Client: My target is a DUF7674 domain-containing protein from Alteromonadales, and I have a 77-residue minibinder.

Target sequence: MSKIVIRRFLKDITQHFPEAVPLMEQHEKWAYTSRFEAFSELTNQAFNSGDIDKAIAYLNYMSDKFESASGIEAEYIDVYYVEHLFFSCTTQGIDLGWSLVPKNLQQLYINFHGLAPNKKL

Starting design: SEEILQEMAALLAELQAQVKAHDYKSNADKYAAKGLHKMATDLYNKVVDEELSEEERQATIDEFFSLIAQLIAILQQ

Backbone model:
Amino acid sequence: MSKIVIRRFLKDITQHFPEAVPLMEQHEKWAYTSRFEAFSELTNQAFNSGDIDKAIAYLNYMSDKFESASGIEAEYIDVYYVEHLFFSCTTQGIDLGWSLVPKNLQQLYINFHGLAPNKKL
Amino acid sequence: SEEILQEMAALLAELQAQVKAHDYKSNADKYAAKGLHKMATDLYNKVVDEELSEEERQATIDEFFSLIAQLIAILQQ
Repeated sequence: MSKIVIRRFLKDITQHFPEAVPLMEQHEKWAYTSRFEAFSELTNQAFNSGDIDKAIAYLNYMSDKFESASGIEAEYIDVYYVEHLFFSCTTQGIDLGWSLVPKNLQQLYINFHGLAPNKKL
Repeated sequence: SEEILQEMAALLAELQAQVKAHDYKSNADKYAAKGLHKMATDLYNKVVDEELSEEERQATIDEFFSLIAQLIAILQQ
């Protein structure tokens, strides 16, 4: 049951990172894609504020989950976490954050966006 | 009803592959298609996981298929 898997994944995120709860609770309980994107936005906030320790913790958590993920979990990490990284980030947040992104997640990012967020045209 | 839920899930899976593979004419179309698929996914989750009145359940299913129609229109460009 793919829905149970994602509900458990969202709960696991909030258990590891209680600070994700306020952002996720801006969305309905059934809005799994939006709640998942809220964790990506939390990571973007860490980039913008220069909170390197939190940024690394969030990114390593998702990188580890992606290494063991299959099916719907991998889709959510790819589509609703990685694609959303660096949305509304400052130039400083992008410059800080890109080198912190683990290689497996960097590959997903480049596969969708075409290039790293700190590259010119 | 159960058959409708299975149809909705199958459409979401098929269209996700098409959304990722489609050669969009613009970034605006790309993000519109992704947004439509995302919203449709969450409406499906609402139908499956929430106790809805018959009226609200039908309205949610109708909205789902409306978003799917808009998505297909983009993917046919």

How does the binder sit?

Consultant: Mostly along its second helix. Binder Lys34 and Lys38 form salt bridges with target Glu83 and Glu37, while binder Asp42 hydrogen-bonds to target Tyr32 and Thr33. Binder Leu43, Lys46 and Glu50 gather around target Trp30. From the first helix, Gln16 and Lys20 reach target Glu75 and Asp78. All structures and outcomes here are computed, and none has been confirmed by experiment.

Client: How does K20R change affinity for the target?

Consultant: It probably raises it. Arginine keeps the salt bridge to target Asp78 and adds packing against Val79 and Phe112, plausibly because its broad, flat end covers more surface. Binder Asp42 also gains hydrogen bonds to target Ser34. K20R is carried forward.

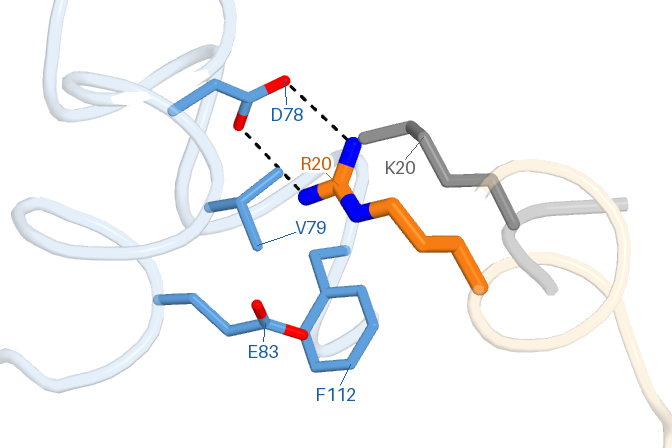
K20R near target Asp78, Val79, Glu83 and Phe112, with the old side chain gray, the new one orange and target residues blue. These views use one predicted model apiece and draw its polar contacts as dashes; a bond that most other predictions lack is treated as absent in the text.

Client: True or false: adding K46E would cost some binding.

Consultant: True, the predicted loss is large. Both side chains lie against target Trp30, so the contacts don't explain it. An acid may be poorly suited beside the aromatic ring and the binder's own Asp42, Asp49 and Glu50. Lys46 stays.

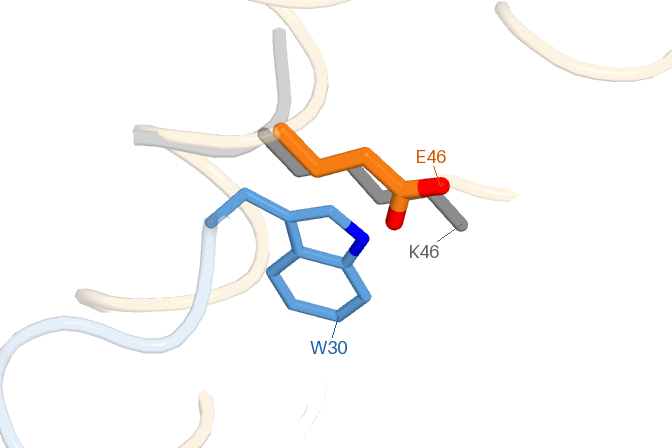
K46E beside target Trp30.

Client: Could you say whether M39R is favorable for binding?

Consultant: Yes, it is predicted to be. Methionine has no lasting contact with the target, whereas arginine rests on Trp30, a common pairing with tryptophan. Binder Glu50 also gains a salt bridge to target Lys29. M39R joins the best design so far.

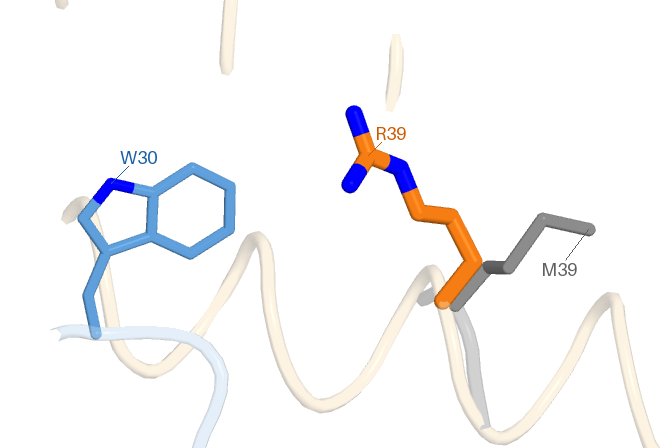
M39R beside target Trp30.

Client: Is V19R worth synthesizing if my goal is tighter binding?

Consultant: Likely yes, as predicted binding improves. Valine in the first helix makes no steady target contact, but the longer, positive arginine reaches target Glu83 for a salt bridge. Binder Gln16 also picks up a hydrogen bond to target Tyr80. V19R is kept.

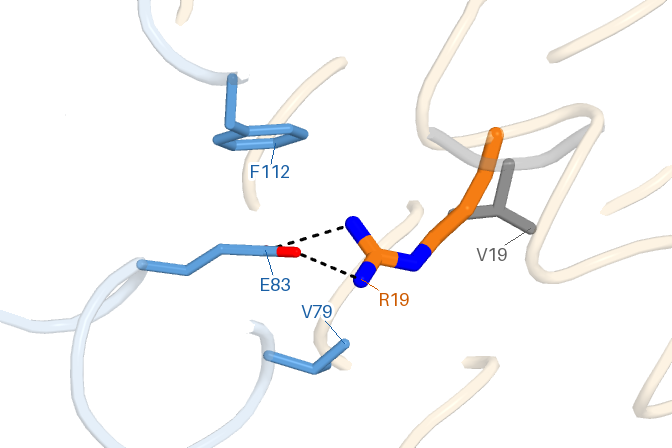
V19R near target Val79, Glu83 and Phe112.

Client: What does K38F do to affinity?

Consultant: It probably lowers it. Phenylalanine still packs against target Glu37 and Tyr80, but cannot make lysine's salt bridge to Glu37 or its hydrogen bond to Ser34. Binder Lys34 also loses target Glu83. Packing seems a poor substitute for those polar links, so Lys38 stays.

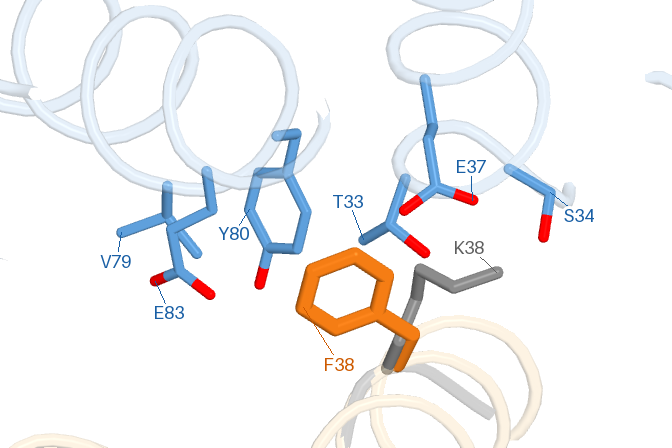
K38F among target Thr33, Ser34, Glu37, Val79, Tyr80 and Glu83.

Client: True or false: E50I would weaken binding.

Consultant: True, and severely in the prediction. Glutamate sits in a binder loop against target Trp30. With isoleucine, no reliable bound arrangement emerges, so there are no new contacts to interpret. A branched, nonpolar residue may not suit this loop. The mutation is dropped.

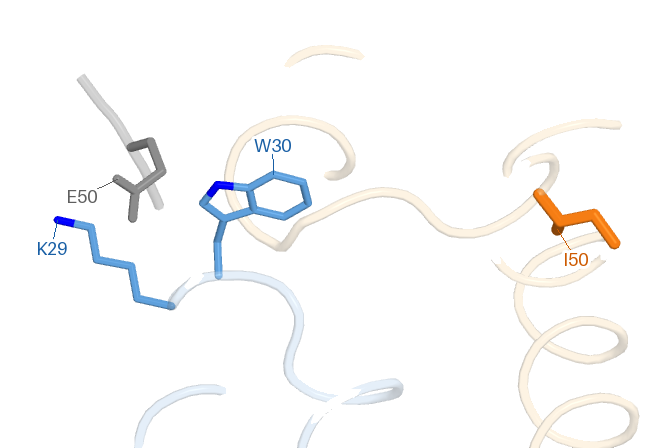
E50I laid onto the earlier design's pose, near target Lys29 and Trp30.

Client: Is T41F a favorable change?

Consultant: No, it is predicted to be very unfavorable. Threonine packs against target Thr33, and the phenylalanine variant cannot be placed on the target with confidence. A rigid ring may be too bulky here, though that is an inference. Thr41 stays.

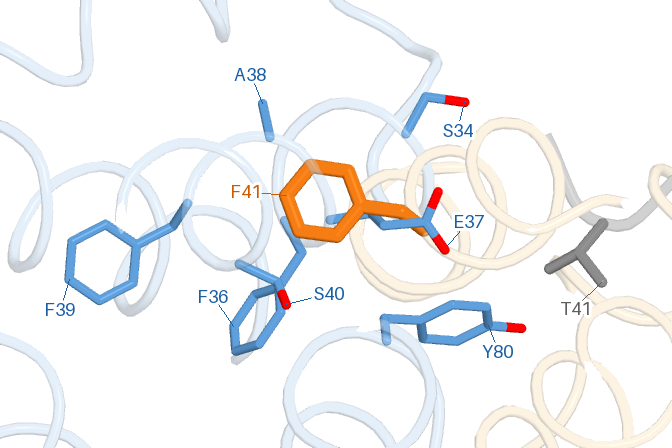
T41F laid onto the earlier design's pose, near target Ser34, Phe36, Glu37 and Tyr80.

Client: Would R20Q be worth making for tighter binding?

Consultant: Probably not, since predicted binding looks unchanged. By now binder Arg20 forms salt bridges with both target Asp78 and Glu83. Glutamine hydrogen-bonds to the same acids and still touches Phe112, which suggests that reaching them matters more than carrying a charge. Arg20 stays.

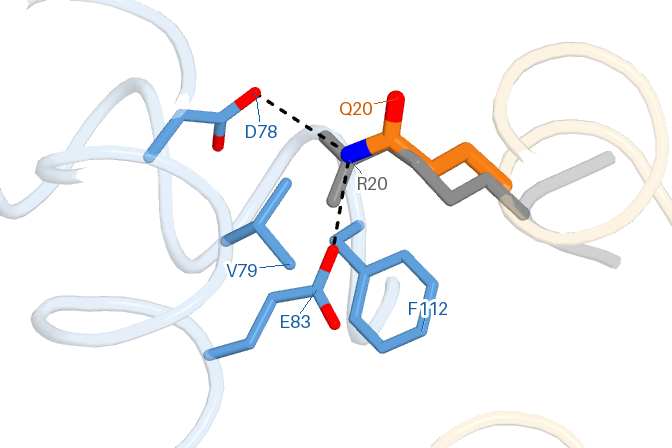
R20Q near target Asp78, Val79, Glu83 and Phe112.

Client: How does K34R affect affinity?

Consultant: It probably leaves it unchanged. Arginine reproduces lysine's salt bridges to target Glu37 and Glu83 and its hydrogen bond to the Val79 backbone. Binder Lys30 and Tyr31 gain contacts at target Phe112 and His113, without evident benefit. It isn't adopted.

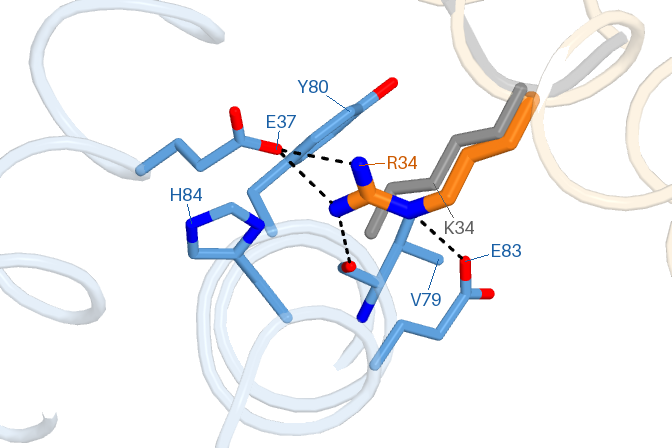
K34R near target Glu37, Val79, Tyr80, Glu83 and His84.

Client: True or false: E50Q would give up some binding.

Consultant: False, binding is predicted to hold. Glutamine lies against target Trp30 as glutamate does. Set beside the isoleucine result, this suggests the loop needs polarity more than negative charge. With nothing gained, Glu50 stays.

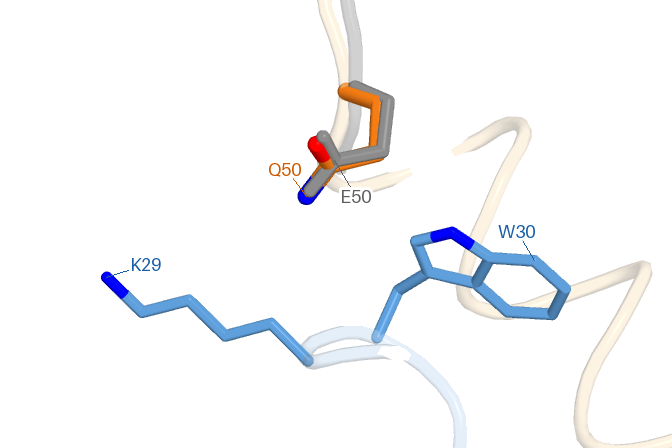
E50Q near target Lys29 and Trp30.

Client: Would you call Y31F favorable?

Consultant: It is predicted to be neutral. Either ring, in the binder's second helix, packs against target Phe87, so tyrosine's hydroxyl appears to contribute little. Tyr31 is retained.

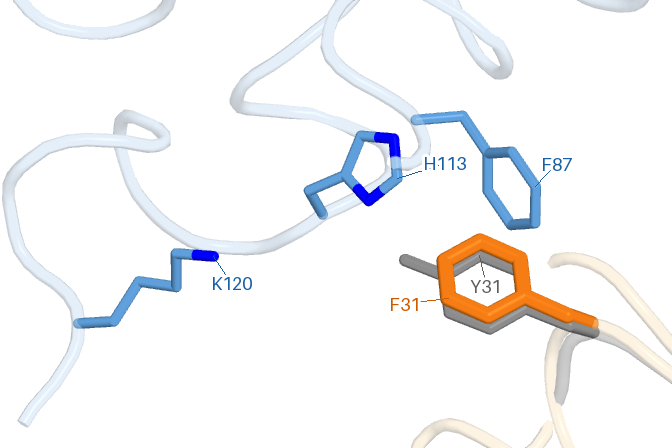
Y31F near target Phe87, His113 and Lys120.

Client: Is K34E/T41D/K46R worth synthesizing?

Consultant: Likely yes, as it is predicted to bind better. Binder Asp41 keeps threonine's packing on target Thr33 and adds a salt bridge to Lys3. Binder Arg46 rests on target Trp30 as lysine does. Binder Glu34 gives up lysine's salt bridges and sits near target Glu37 and Glu83, where repulsion would be expected. Elsewhere, binder Arg39 gains a salt bridge to target Glu28, and binder Asn45 a hydrogen bond to target Lys3. No single mutation can be credited, and all three are carried forward.

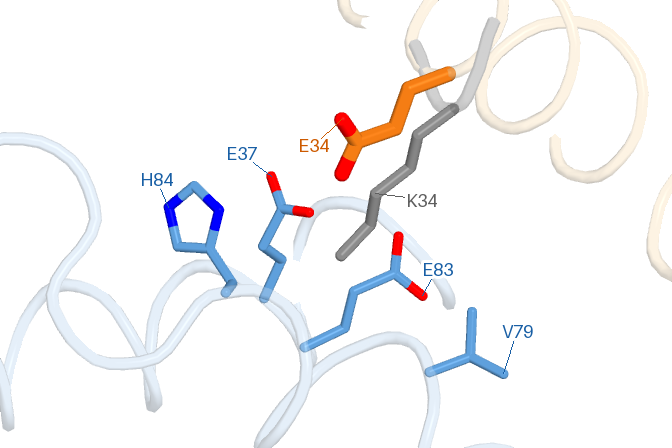
K34E near target Glu37, Val79, Glu83 and His84.

Client: What happens to affinity with D41E?

Consultant: Probably very little. Glutamate keeps the contacts with target Lys3 and Thr33 and extends to hydrogen-bond with Tyr76 and Tyr80. It also approaches the target's negative Glu75, which may offset those gains. Asp41 stays.

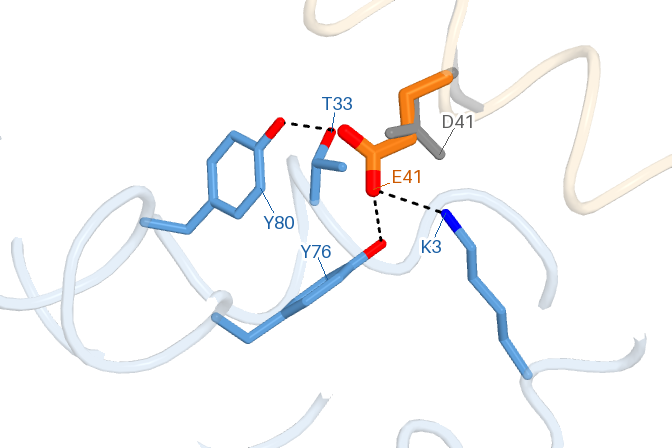
D41E among target Lys3, Thr33, Tyr76 and Tyr80.

Client: True or false: Q16R/R20Y/D49N would cost binding.

Consultant: True, a great deal in the prediction. Binder Arg16 packs on target Glu75 in place of glutamine's hydrogen bond to Tyr80. Binder Tyr20 only grazes target Asp78, Val79 and Glu83, losing arginine's salt bridges. Binder Asn49 lacks aspartate's hydrogen bonds to target Ser2 and Tyr32. Polar links go at every site, so the blame can't be assigned to one. None is kept.

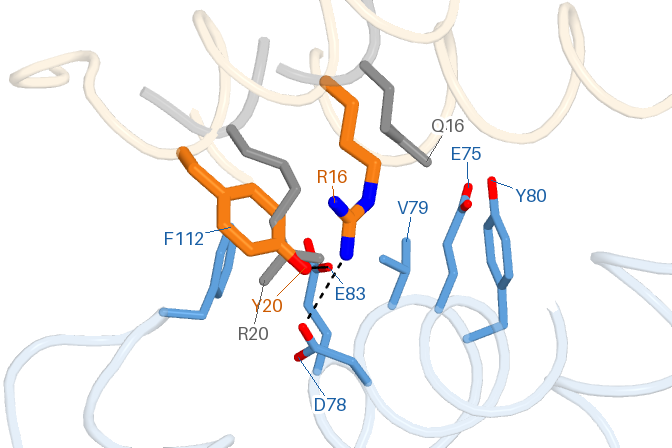
R20Y and Q16R near target Glu75, Asp78, Val79, Tyr80, Glu83 and Phe112.

Client: Could you say whether E34M is favorable?

Consultant: It comes out neutral in the prediction. Methionine removes the negative charge beside target Glu37 and Glu83 and packs against Glu83, Phe87 and Phe112. That sounds helpful, and the contacts don't explain why it isn't. The position seems tolerant, and Glu34 stays.

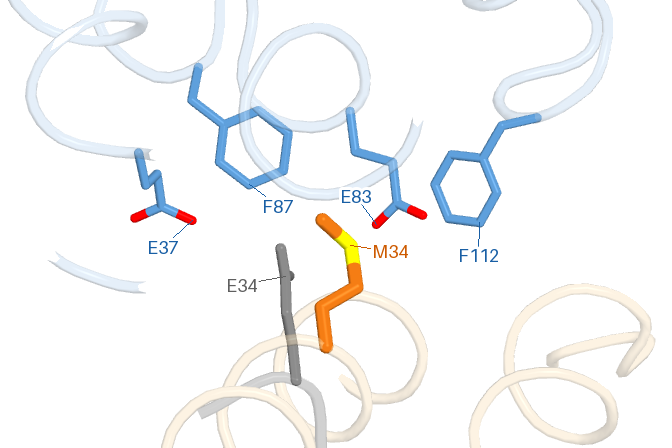
E34M near target Glu37, Glu83, Phe87 and Phe112.

Client: Is R20K worth making at this stage?

Consultant: No, it probably binds much worse. Lysine keeps target Asp78 and Val79 but loses Glu83 and Phe112, and binder Arg39 loses its salt bridge to target Glu28. Positive charge alone seems insufficient: arginine and glutamine both span the two acids and touch Phe112. Arg20 stays.

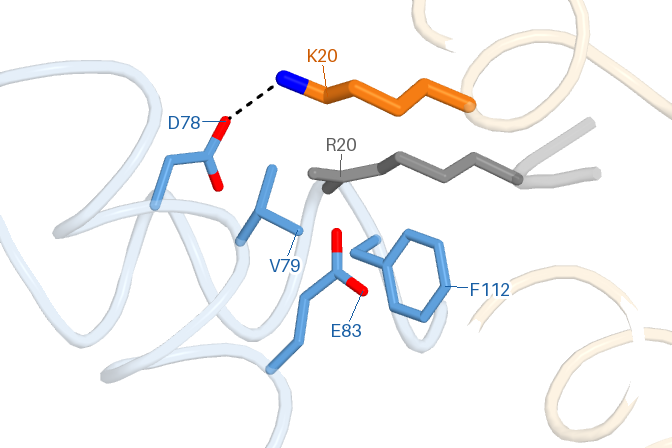
R20K near target Asp78, Val79, Glu83 and Phe112.

Client: How does R39Y change affinity?

Consultant: It probably lowers it. Arginine pairs with target Glu28 and lies on Trp30, whereas tyrosine, like the original methionine, makes no lasting contact. Binder Glu50 also loses its salt bridge to target Lys29. A long, positive side chain appears to suit this spot, so Arg39 remains.

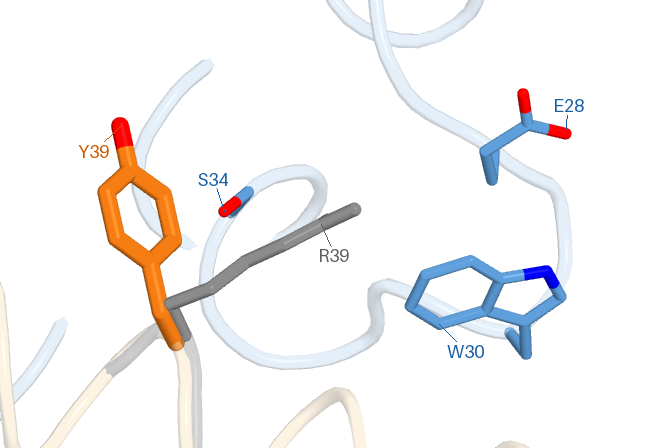
R39Y near target Glu28, Trp30 and Ser34.

Client: True or false: E50D would sacrifice binding.

Consultant: False, it is expected to be retained. The shorter aspartate loses the salt bridge to target Lys29, but still packs on Trp30 and now hydrogen-bonds to it. This again fits a preference for polar residues here. Glu50 is left in place.

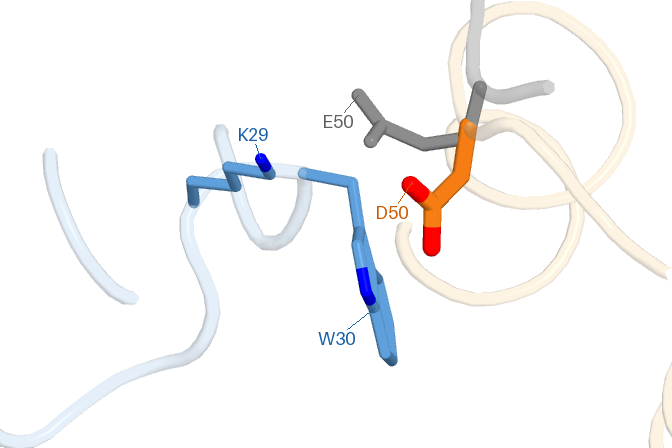
E50D near target Lys29 and Trp30.

Client: Is R20I favorable for binding?

Consultant: No, it is strongly unfavorable in the prediction. Isoleucine touches target Phe112 but loses Val79 and cannot form salt bridges or hydrogen bonds with Asp78 and Glu83. Hydrophobic contact alone appears inadequate here, so it is not kept.

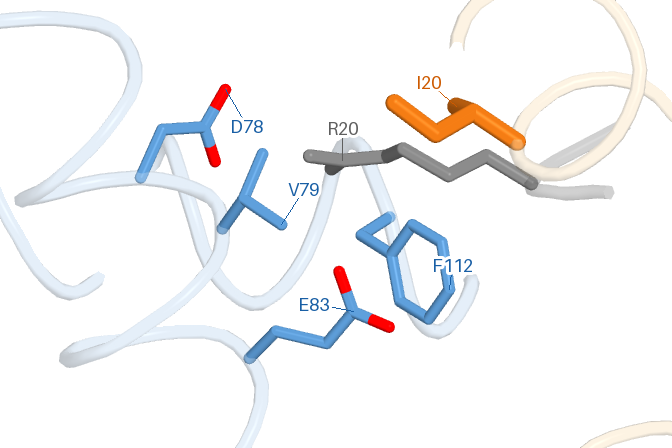
R20I near target Asp78, Val79, Glu83 and Phe112.

Client: Which design is best overall?

Consultant: The one carrying V19R/K20R/K34E/M39R/T41D/K46R. It is predicted to bind far better than the start, with a confidently modelled interface.

Final design: SEEILQEMAALLAELQAQRRAHDYKSNADKYAAEGLHKRADDLYNRVVDEELSEEERQATIDEFFSLIAQLIAILQQ

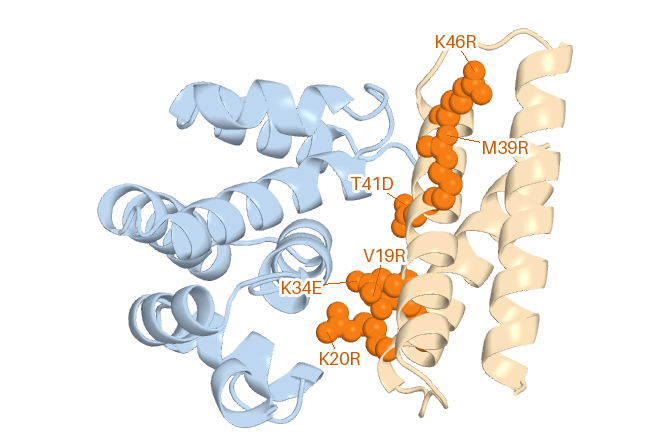
The whole final complex, with the target pale blue, the binder pale orange and side chains that differ from the start as orange spheres.

Client: What does this target want from a binder?

Consultant: At the target's acidic patch, the predictions favor arginine at binder position 19, reaching Glu83, and at position 20, spanning Asp78 and Glu83 while covering Val79 and Phe112. Glutamine is a workable substitute at 20, and lysine is favored at 38 to pair with target Glu37.

Around target Trp30, they favor arginine at binder position 39, lysine or arginine at 46, and a polar residue at 50, whether glutamate, glutamine or aspartate. Aspartate or glutamate at binder position 41 pairs with target Lys3, although that benefit is never isolated. Binder Asp42 hydrogen-bonds to target Tyr32, Thr33 and Ser34, but is never varied. Binder position 31 accepts tyrosine or phenylalanine, and 34 tolerates varied chemistry.

The predictions argue against lysine or isoleucine at binder position 20, glutamate at 46, isoleucine at 50, and the aromatic replacements tried at 38, 39 and 41. Overall, they favor polar side chains long enough to reach the target's charges, ideally while also lying against its aromatic rings.